Nanobody design against the efflux protein MacA

The target is the macrolide-specific efflux protein MacA from Salmonella enterica I: MLIIPLAALGEPVGGNRYKVALLRNGEKREREVVIGERNDTDVEVVKGLEAGDEVIIGESRPGATP

The starting nanobody, numbered sequentially along its chain, is: DVQLVESGGGLVHPGGSLRLSCAASGRTHRINYMGWFRQAPGKDREFVAAINWRTEIKYYADSVQGRFTISRDNDKNSVYLQMNSLKPEDTAVYYCAASGNLGAVENPDEQEYWGRGTQVTVSS

Computed backbone of the complex, before any changes:
């Protein structure tokens, strides 16, 4: 079970599927992931990411309130 | 508790490379990820890269992807940031950060531990 920041999710595809930008062999690629539970900052990824993957975050979130 | 110590900063010409290190000590079992932020004069601290401690999933800001590589020693509590093809806009104080949170790696407000920072200057 993998937890990633919400900021790593790209465009929704439909249902619980989202695009994520990955780096594969030096190349930026989009992949679909299936998400599970989420909160204000984090999201569970059920499918589409594996240990060791390299994820691109497009924009940093502005500082959140404590 | 947890202490973070950065090293490896310095002055380099555009196109050059630097390797930053961050060593964690103390109660390091509390860490779920470590990473790097940077702050240029007059700007907010911004995310650069992070690595998950267990899964080794790596995260990069779009502005550094392909140029910077984060890595970790399996037997040590250290992370490294290899910075290649450096540009003047990479000039900043680079901070090591760590947290026990599970996935909010990019948000400076969610980081529990910070190093003191190391200056990186890219200039002729």
């Amino acid at each position: 079970m993998l937890i990633i920041p919400l900021a790593a999710l790209g465009e929704p595809v439909g249902g619980n599927r989202y695009k994520v930008a990955l780096l594969r062999n030096g190349e930026k690629r989009e992949r679909e992931v299936v998400i599970g539970e989420r909160n204000d900052t984090d999201v569970e990824v059920v499918k589409g990411l594996e240990a060791g993957d390299e994820v691109i975050i497009g924009e940093s979130r502005p500082g959140a309130t404590p | 508790d947890v202490q973070l110590v950065e090293s490896g900063g310095g002055l380099v010409h555009p196109g050059g490379s630097l390797r930053l290190s961050c060593a964690a000590s103390g109660r390091t079992h509390r860490i779920n990820y470590m990473g790097w932020f940077r702050q240029a004069p007059g700007k907010d601290r911004e995310f650069v890269a992070a690595i998950n401690w267990r899964t080794e999933i790596k995260y990069y800001a779009d502005s550094v992807q392909g140029r910077f590589t984060i890595s970790r020693d399996n037997d040590k509590n250290s992370v490294y940031l290899q910075m290649n093809s450096l540009k003047p806009e990479d000039t900043a104080v680079y901070y090591c950060a760590a947290s026990g949170n599970l996935g909010a790696v990019e948000n400076p407000d969610e980081q529990e531990y910070w190093g003191r920072g190391t200056q990186v200057t890219v200039s002729s």

All structures and mutation effects here come from computation, and none has been measured in the laboratory.

Problem: With the starting nanobody as the baseline, what happens on making Y59Q in CDR2 and G103K in CDR3?

Solution: The predicted effect is strongly negative. The binder's Tyr59 packs against target Ile4, Pro5, Val55 and Ile57, while its Gly103 only grazes the target. The candidate has no reliable pose, so its contacts are unknown. Polar glutamine probably covers that hydrophobic patch poorly, though lysine may also contribute.

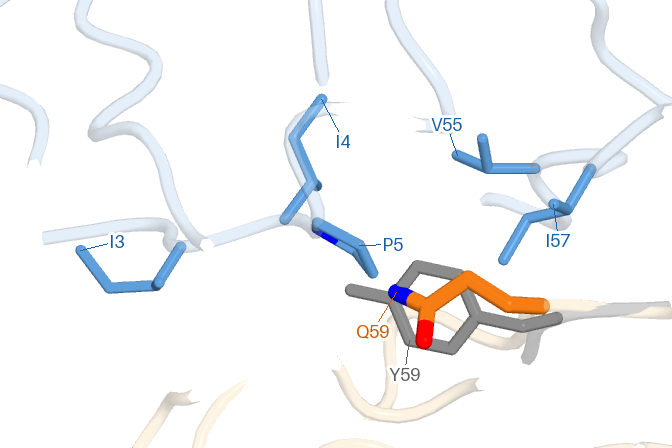
Y59Q near target Ile4, Pro5, Val55 and Ile57, with the old side chain gray, the new one orange and target residues blue. Only one of the repeated predictions is pictured each time, with dashes for its possible hydrogen bonds; the description keeps to bonds found in a majority of the models.

Problem: How does the baseline respond to I57L and Y59R, both in CDR2?

Solution: This candidate ranks far worse and cannot be placed with confidence. The binder's Ile57 normally rests on target Leu2, Glu50 and Ala51. Leucine keeps its greasy character with different branching, whereas arginine would bring charge to the hydrophobic site of Tyr59, making it the likelier culprit.

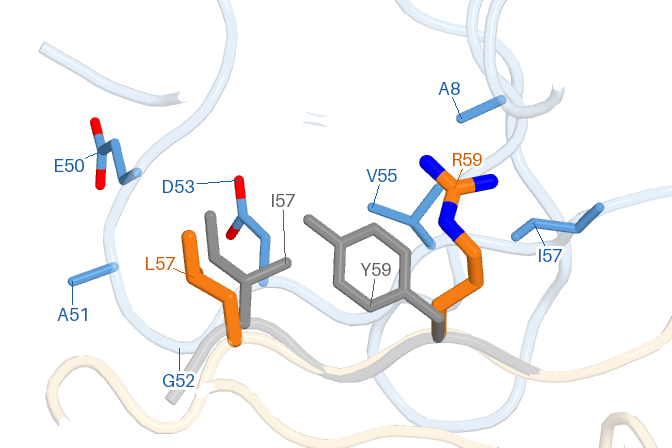
Y59R and I57L overlaid on the baseline's pose, near target Glu50, Ala51, Val55 and Ile57.

Problem: What is the effect of Y59D together with E106I in CDR3?

Solution: Predicted binding is much weaker, and no dependable complex emerges. Aspartate is short and charged, an unlikely substitute for a ring lying among nonpolar side chains. The binder's Glu106, which packs on Ala7 in a target helix, changes too, so the loss cannot be assigned to one position.

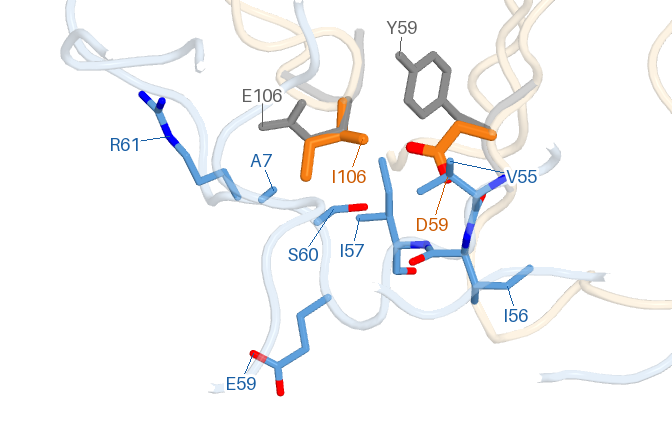
Y59D and E106I overlaid on the baseline's pose, near target Ala7, Val55 and Ile57.

Problem: How does Y59V fare alongside V105W in CDR3?

Solution: The pair is predicted to be damaging, and the pose is uncertain. The binder's Tyr59 and Val105 both lean on target Pro5. Valine at 59 is hydrophobic but may be too small to span the patch, while tryptophan at 105 may crowd it. The starting design remains the baseline.

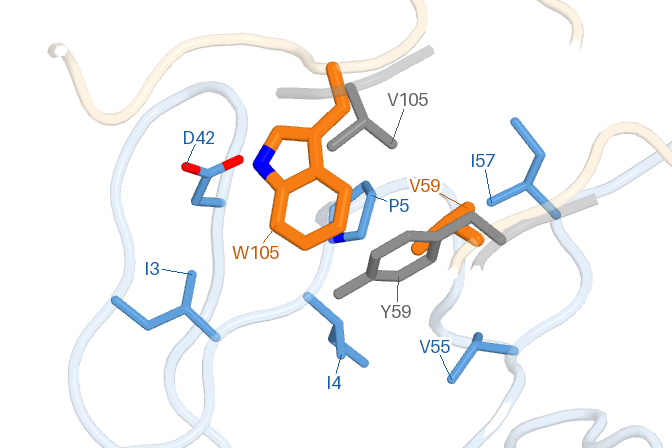
Y59V and V105W near target Ile4, Pro5, Val55 and Ile57.

Problem: What follows from E56N in CDR2 and L102F in CDR3?

Solution: These mutations are predicted to be tolerated, with about the same ranking. Binder residue 56 only brushes target Gly52 and Asp53 in either form, and Phe102 packs on target Ile3 as leucine does. That contact seems to accept either hydrophobic side chain. Neither mutation is kept.

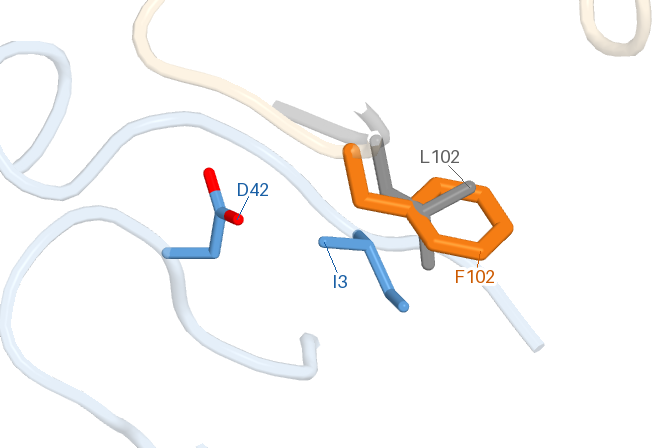
L102F near target Ile3 and Asp42.

Problem: What do K58R in CDR2 and N107R in CDR3 do?

Solution: The predicted effect is positive. The binder's Arg58 preserves lysine's backbone hydrogen bonds with target Asp53 and Val55 and its packing on Glu54, and adds a salt bridge to that glutamate. Arg107 reaches target Thr41, where asparagine has no stable contact. Arginine's reach plausibly helps at both sites, although the binder's Val105 loses its hold on target Pro5. Both mutations enter the baseline.

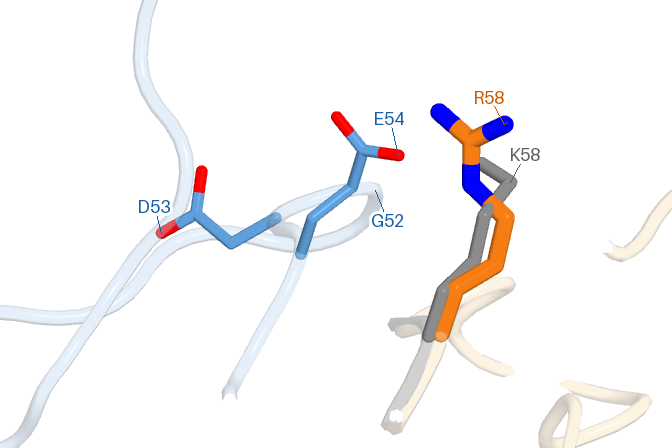
K58R near target Gly52, Asp53 and Glu54.

Problem: How does this baseline take T55V in CDR2 and G103N in CDR3?

Solution: The candidate ranks worse. The binder's Val55 packs on target Leu2 as threonine does, but the backbone hydrogen bond to target Gly52 passes to binder Glu56, suggesting a small shift in the loop. Asn103 merely skims target Asn39, Thr41 and Asp42, adding a polar group without a firm partner. Either change could be responsible.

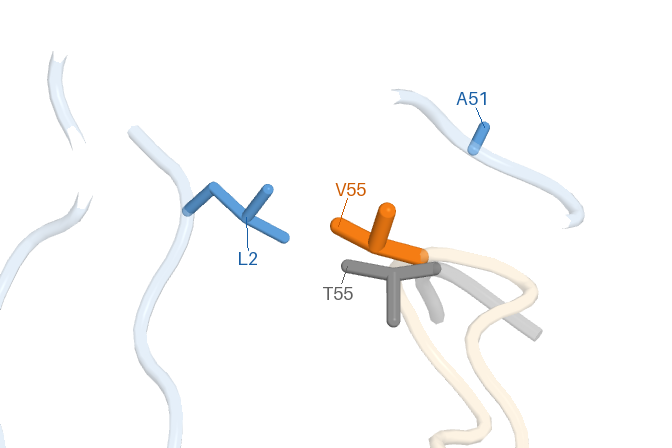
T55V near target Leu2 and Ala51.

Problem: What comes of G103A and R107W, both in CDR3?

Solution: Predicted binding is far weaker, with no trustworthy pose. In the baseline, binder Gly103 hardly meets target Asp42, and Arg107 lies against target Thr41. A rigid indole may suit this polar edge less than flexible arginine, and alanine could restrict the loop, but the two effects are not separated.

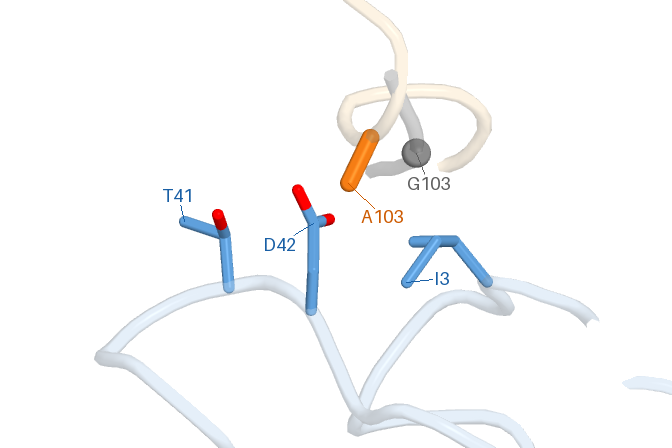
G103A overlaid on the baseline's pose, near target Ile3, Thr41 and Asp42.

Problem: What is the result of G103Y, A104G and E106D in CDR3?

Solution: The combination is predicted to be advantageous. The binder's Tyr103 packs on target Ile3 and Asp42, covering surface that glycine leaves open. Gly104 keeps alanine's backbone hydrogen bond to Asp42, and the shorter Asp106 rests on target Pro5 instead of Ala7 and Ile57. Elsewhere, binder Val105 regains Pro5, and Tyr59 forms a hydrogen bond to the target's Ile3 backbone. The loop appears better seated, though no single mutation can claim the credit. All three are carried forward.

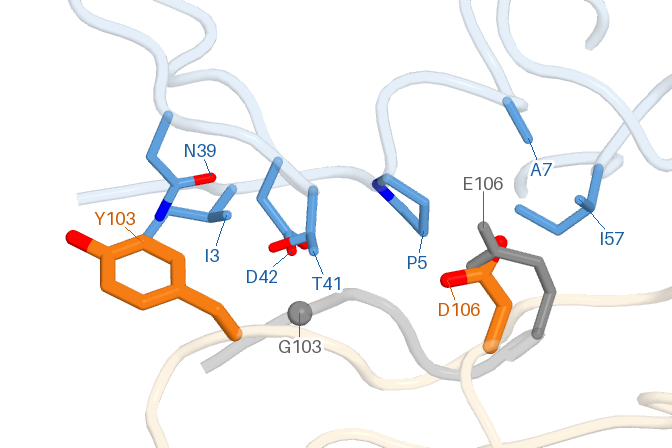
E106D and G103Y near target Ile3, Pro5, Ala7 and Asp42.

Problem: What happens when this baseline receives Y59S and Y103V?

Solution: The effect on predicted binding is strongly negative, and the pose becomes unreliable. Both binder tyrosines give way to small side chains. Serine retains a hydroxyl, but probably cannot reach the target's Ile3 backbone or cover the hydrophobic patch. Valine offers less surface to target Ile3 and Asp42.

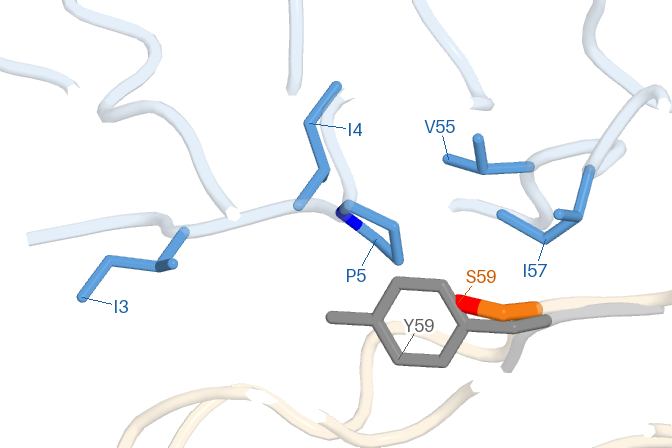
Y59S near target Ile3, Ile4, Pro5, Val55 and Ile57.

Problem: How do E56W, I57D and R58Y in CDR2 compare with the baseline?

Solution: They rank far worse, yielding no credible pose. Binder Asp57 would put a charge where isoleucine packs on target Leu2 and Ala51, and Tyr58 cannot form arginine's salt bridge with target Glu54. Tryptophan adds bulk at the lightly contacting position 56. Together they may upset the backbone pairing with the target.

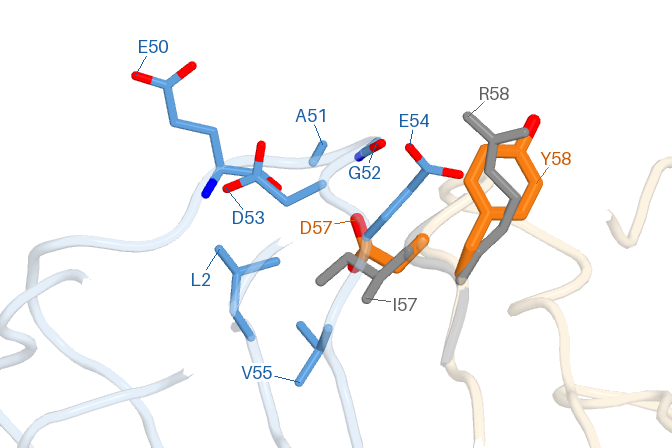
I57D and R58Y overlaid on the baseline's pose, near target Leu2, Ala51, Asp53 and Glu54.

Problem: What is the effect of R54V in CDR2 with Y103L?

Solution: Predicted binding is weaker. The binder's Arg54 makes only glancing contact with target Met1, and valine makes no lasting contact. Leu103 still packs on target Ile3 and Asp42, so the contacts say little about the decline. A broad ring may fit better than leucine, or Arg54 may matter indirectly.

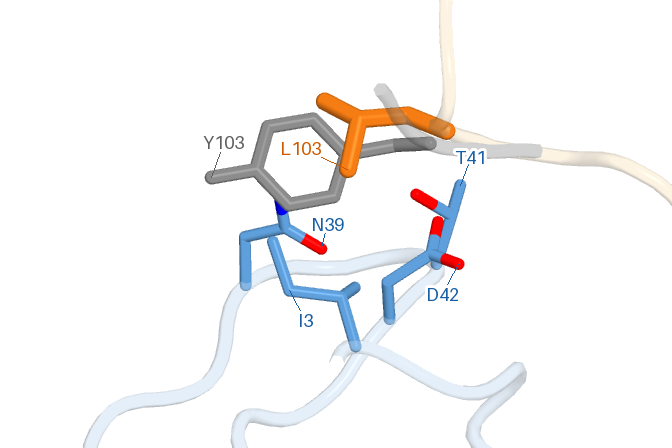
Y103L near target Ile3, Asn39, Thr41 and Asp42.

Problem: How does a candidate with E56A, Y103Q and R107N fare?

Solution: The set is predicted to be damaging. The binder's Gln103 gains a hydrogen bond to target Asn39 and still packs on Asp42, but gives up Ile3. Asn107 loses arginine's contact with target Thr41, while Ala56 stays as peripheral as glutamate. The new hydrogen bond apparently does not repay the lost packing.

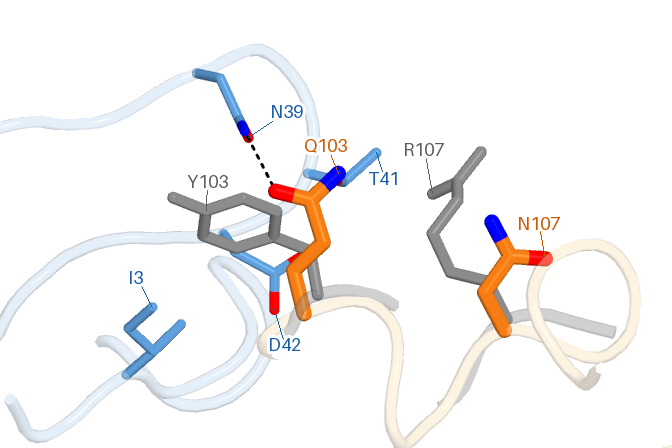
Y103Q and R107N near target Ile3, Asn39, Thr41 and Asp42.

Problem: What follows from I57M, R58H and Y59I in CDR2?

Solution: The ranking is much worse, and the model finds no convincing pose. Methionine and isoleucine keep binder positions 57 and 59 hydrophobic, but alter their shapes, and Ile59 lacks a hydroxyl for the target's Ile3 backbone. Histidine is shorter than arginine and mostly uncharged, a poorer partner for target Glu54. Hydrophobicity alone seems insufficient here.

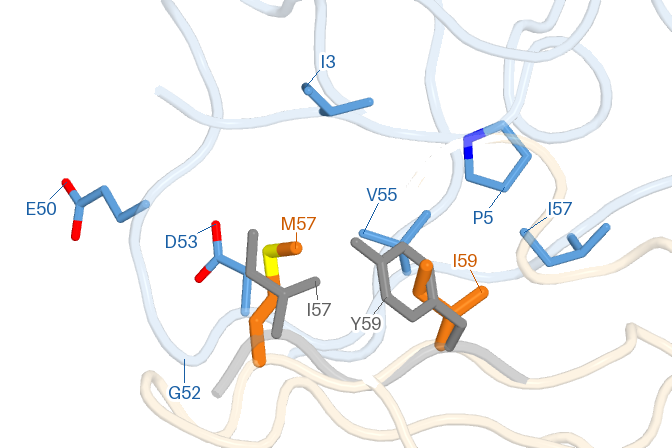
I57M and Y59I overlaid on the baseline's pose, near target Ile3, Pro5, Val55 and Ile57.

Problem: What do R58S and R107M do to the baseline?

Solution: The predicted effect is sharply negative, with the pose left in doubt. Serine at binder position 58 could still hydrogen bond through its backbone, but lacks the length and charge to engage target Glu54. Methionine removes the charge beside target Thr41. The result suggests that at least one of these arginines matters.

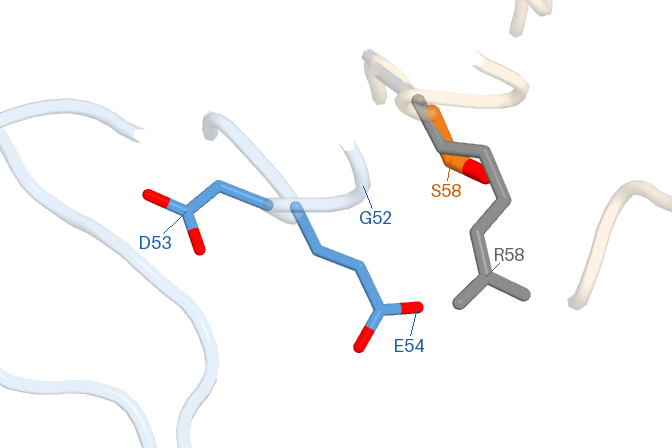
R58S overlaid on the baseline's pose, near target Gly52, Asp53 and Glu54.

Problem: What is the result of I57Y in CDR2 and D106Y in CDR3?

Solution: This pair is predicted to be highly damaging, and no secure pose results. The binder's Ile57 sits against target Leu2 and Ala51, and its Asp106 against target Pro5. Large rings may overfill either site, although a clash is only an inference.

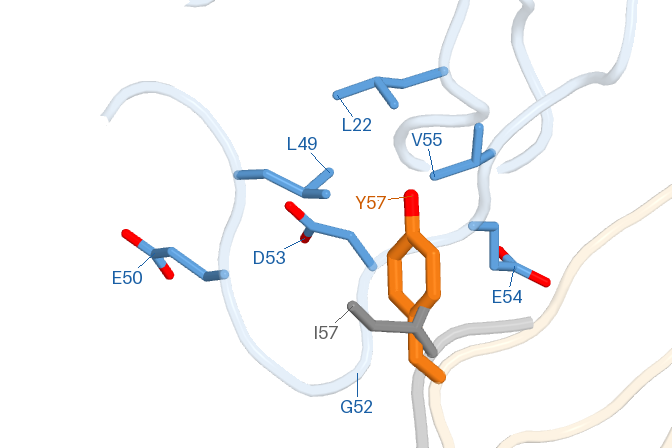
I57Y overlaid on the baseline's pose, near target Glu50, Gly52, Asp53 and Val55.

Problem: How does S99G in CDR3 perform together with Y103L?

Solution: Predicted binding is much weaker. Binder residue 99 has no persistent target contact in either form, and Leu103 retains target Ile3 and Asp42. However, binder Tyr59 loses target Val55, and binder Val105 loses target Pro5. The drop exceeds that of the earlier Y103L candidate, hinting that glycine loosens the loop.

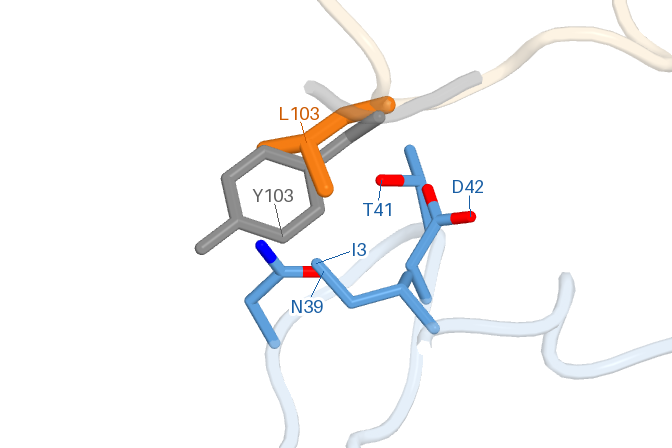
Y103L among target Ile3, Asn39, Thr41 and Asp42.

Problem: What comes of G100R and N101S in CDR3?

Solution: The candidate ranks better. Neither binder position contacts the target consistently before or after, so the contacts do not explain the gain. A change in the loop's preferred shape or overall charge is possible. Both mutations are kept.

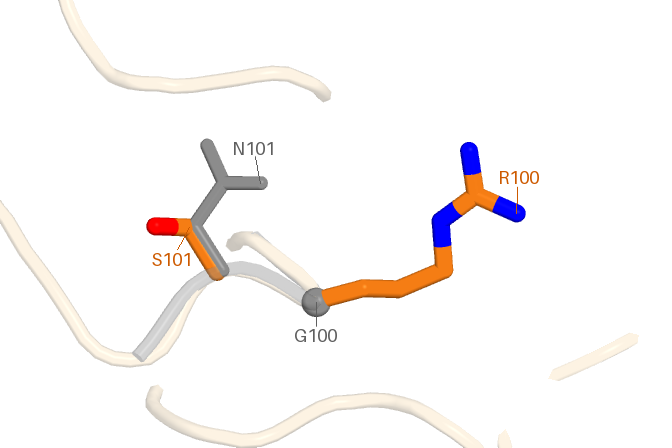
G100R and N101S, with no target residue close enough to be drawn.

This last candidate is the best overall, ranking far better than the start and having a confidently predicted interface. It carries K58R, G100R, N101S, G103Y, A104G, E106D and N107R.

Its sequence is: DVQLVESGGGLVHPGGSLRLSCAASGRTHRINYMGWFRQAPGKDREFVAAINWRTEIRYYADSVQGRFTISRDNDKNSVYLQMNSLKPEDTAVYYCAASRSLYGVDRPDEQEYWGRGTQVTVSS

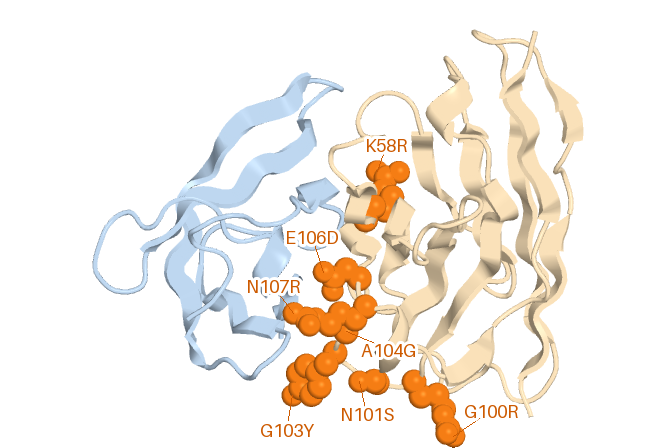
The final complex, with the target pale blue, the binder pale orange and side chains that differ from the start as orange spheres.

The predictions favor a binder that pairs its backbone with the target stretch from Gly52 to Ile57, using Thr55, Arg58, Tyr60 and Asp62. Along this segment they favor a compact hydrophobic residue at binder position 57, a long positive side chain at 58 facing target Glu54, and tyrosine at 59 covering target Ile4, Pro5, Val55 and Ile57. The framework contributes too: binder Phe47 packs on target Ile57, Gln65 on target Leu23 and Ile56, and Asp62 forms a salt bridge with target Lys28.

In the binder's CDR3, the favored arrangement has leucine or phenylalanine at 102 and tyrosine at 103 against target Ile3, a backbone hydrogen bond from 104 to target Asp42, small side chains at 105 and 106 against target Pro5, and arginine at 107 beside target Thr41.

The predictions argue against replacing the binder's Tyr59, putting charge or bulk at 57, removing the positive charge at 58, shrinking Tyr103, or introducing glycine at 99. Since every candidate combines mutations, these preferences rest on patterns across candidates and remain inferences for any single residue.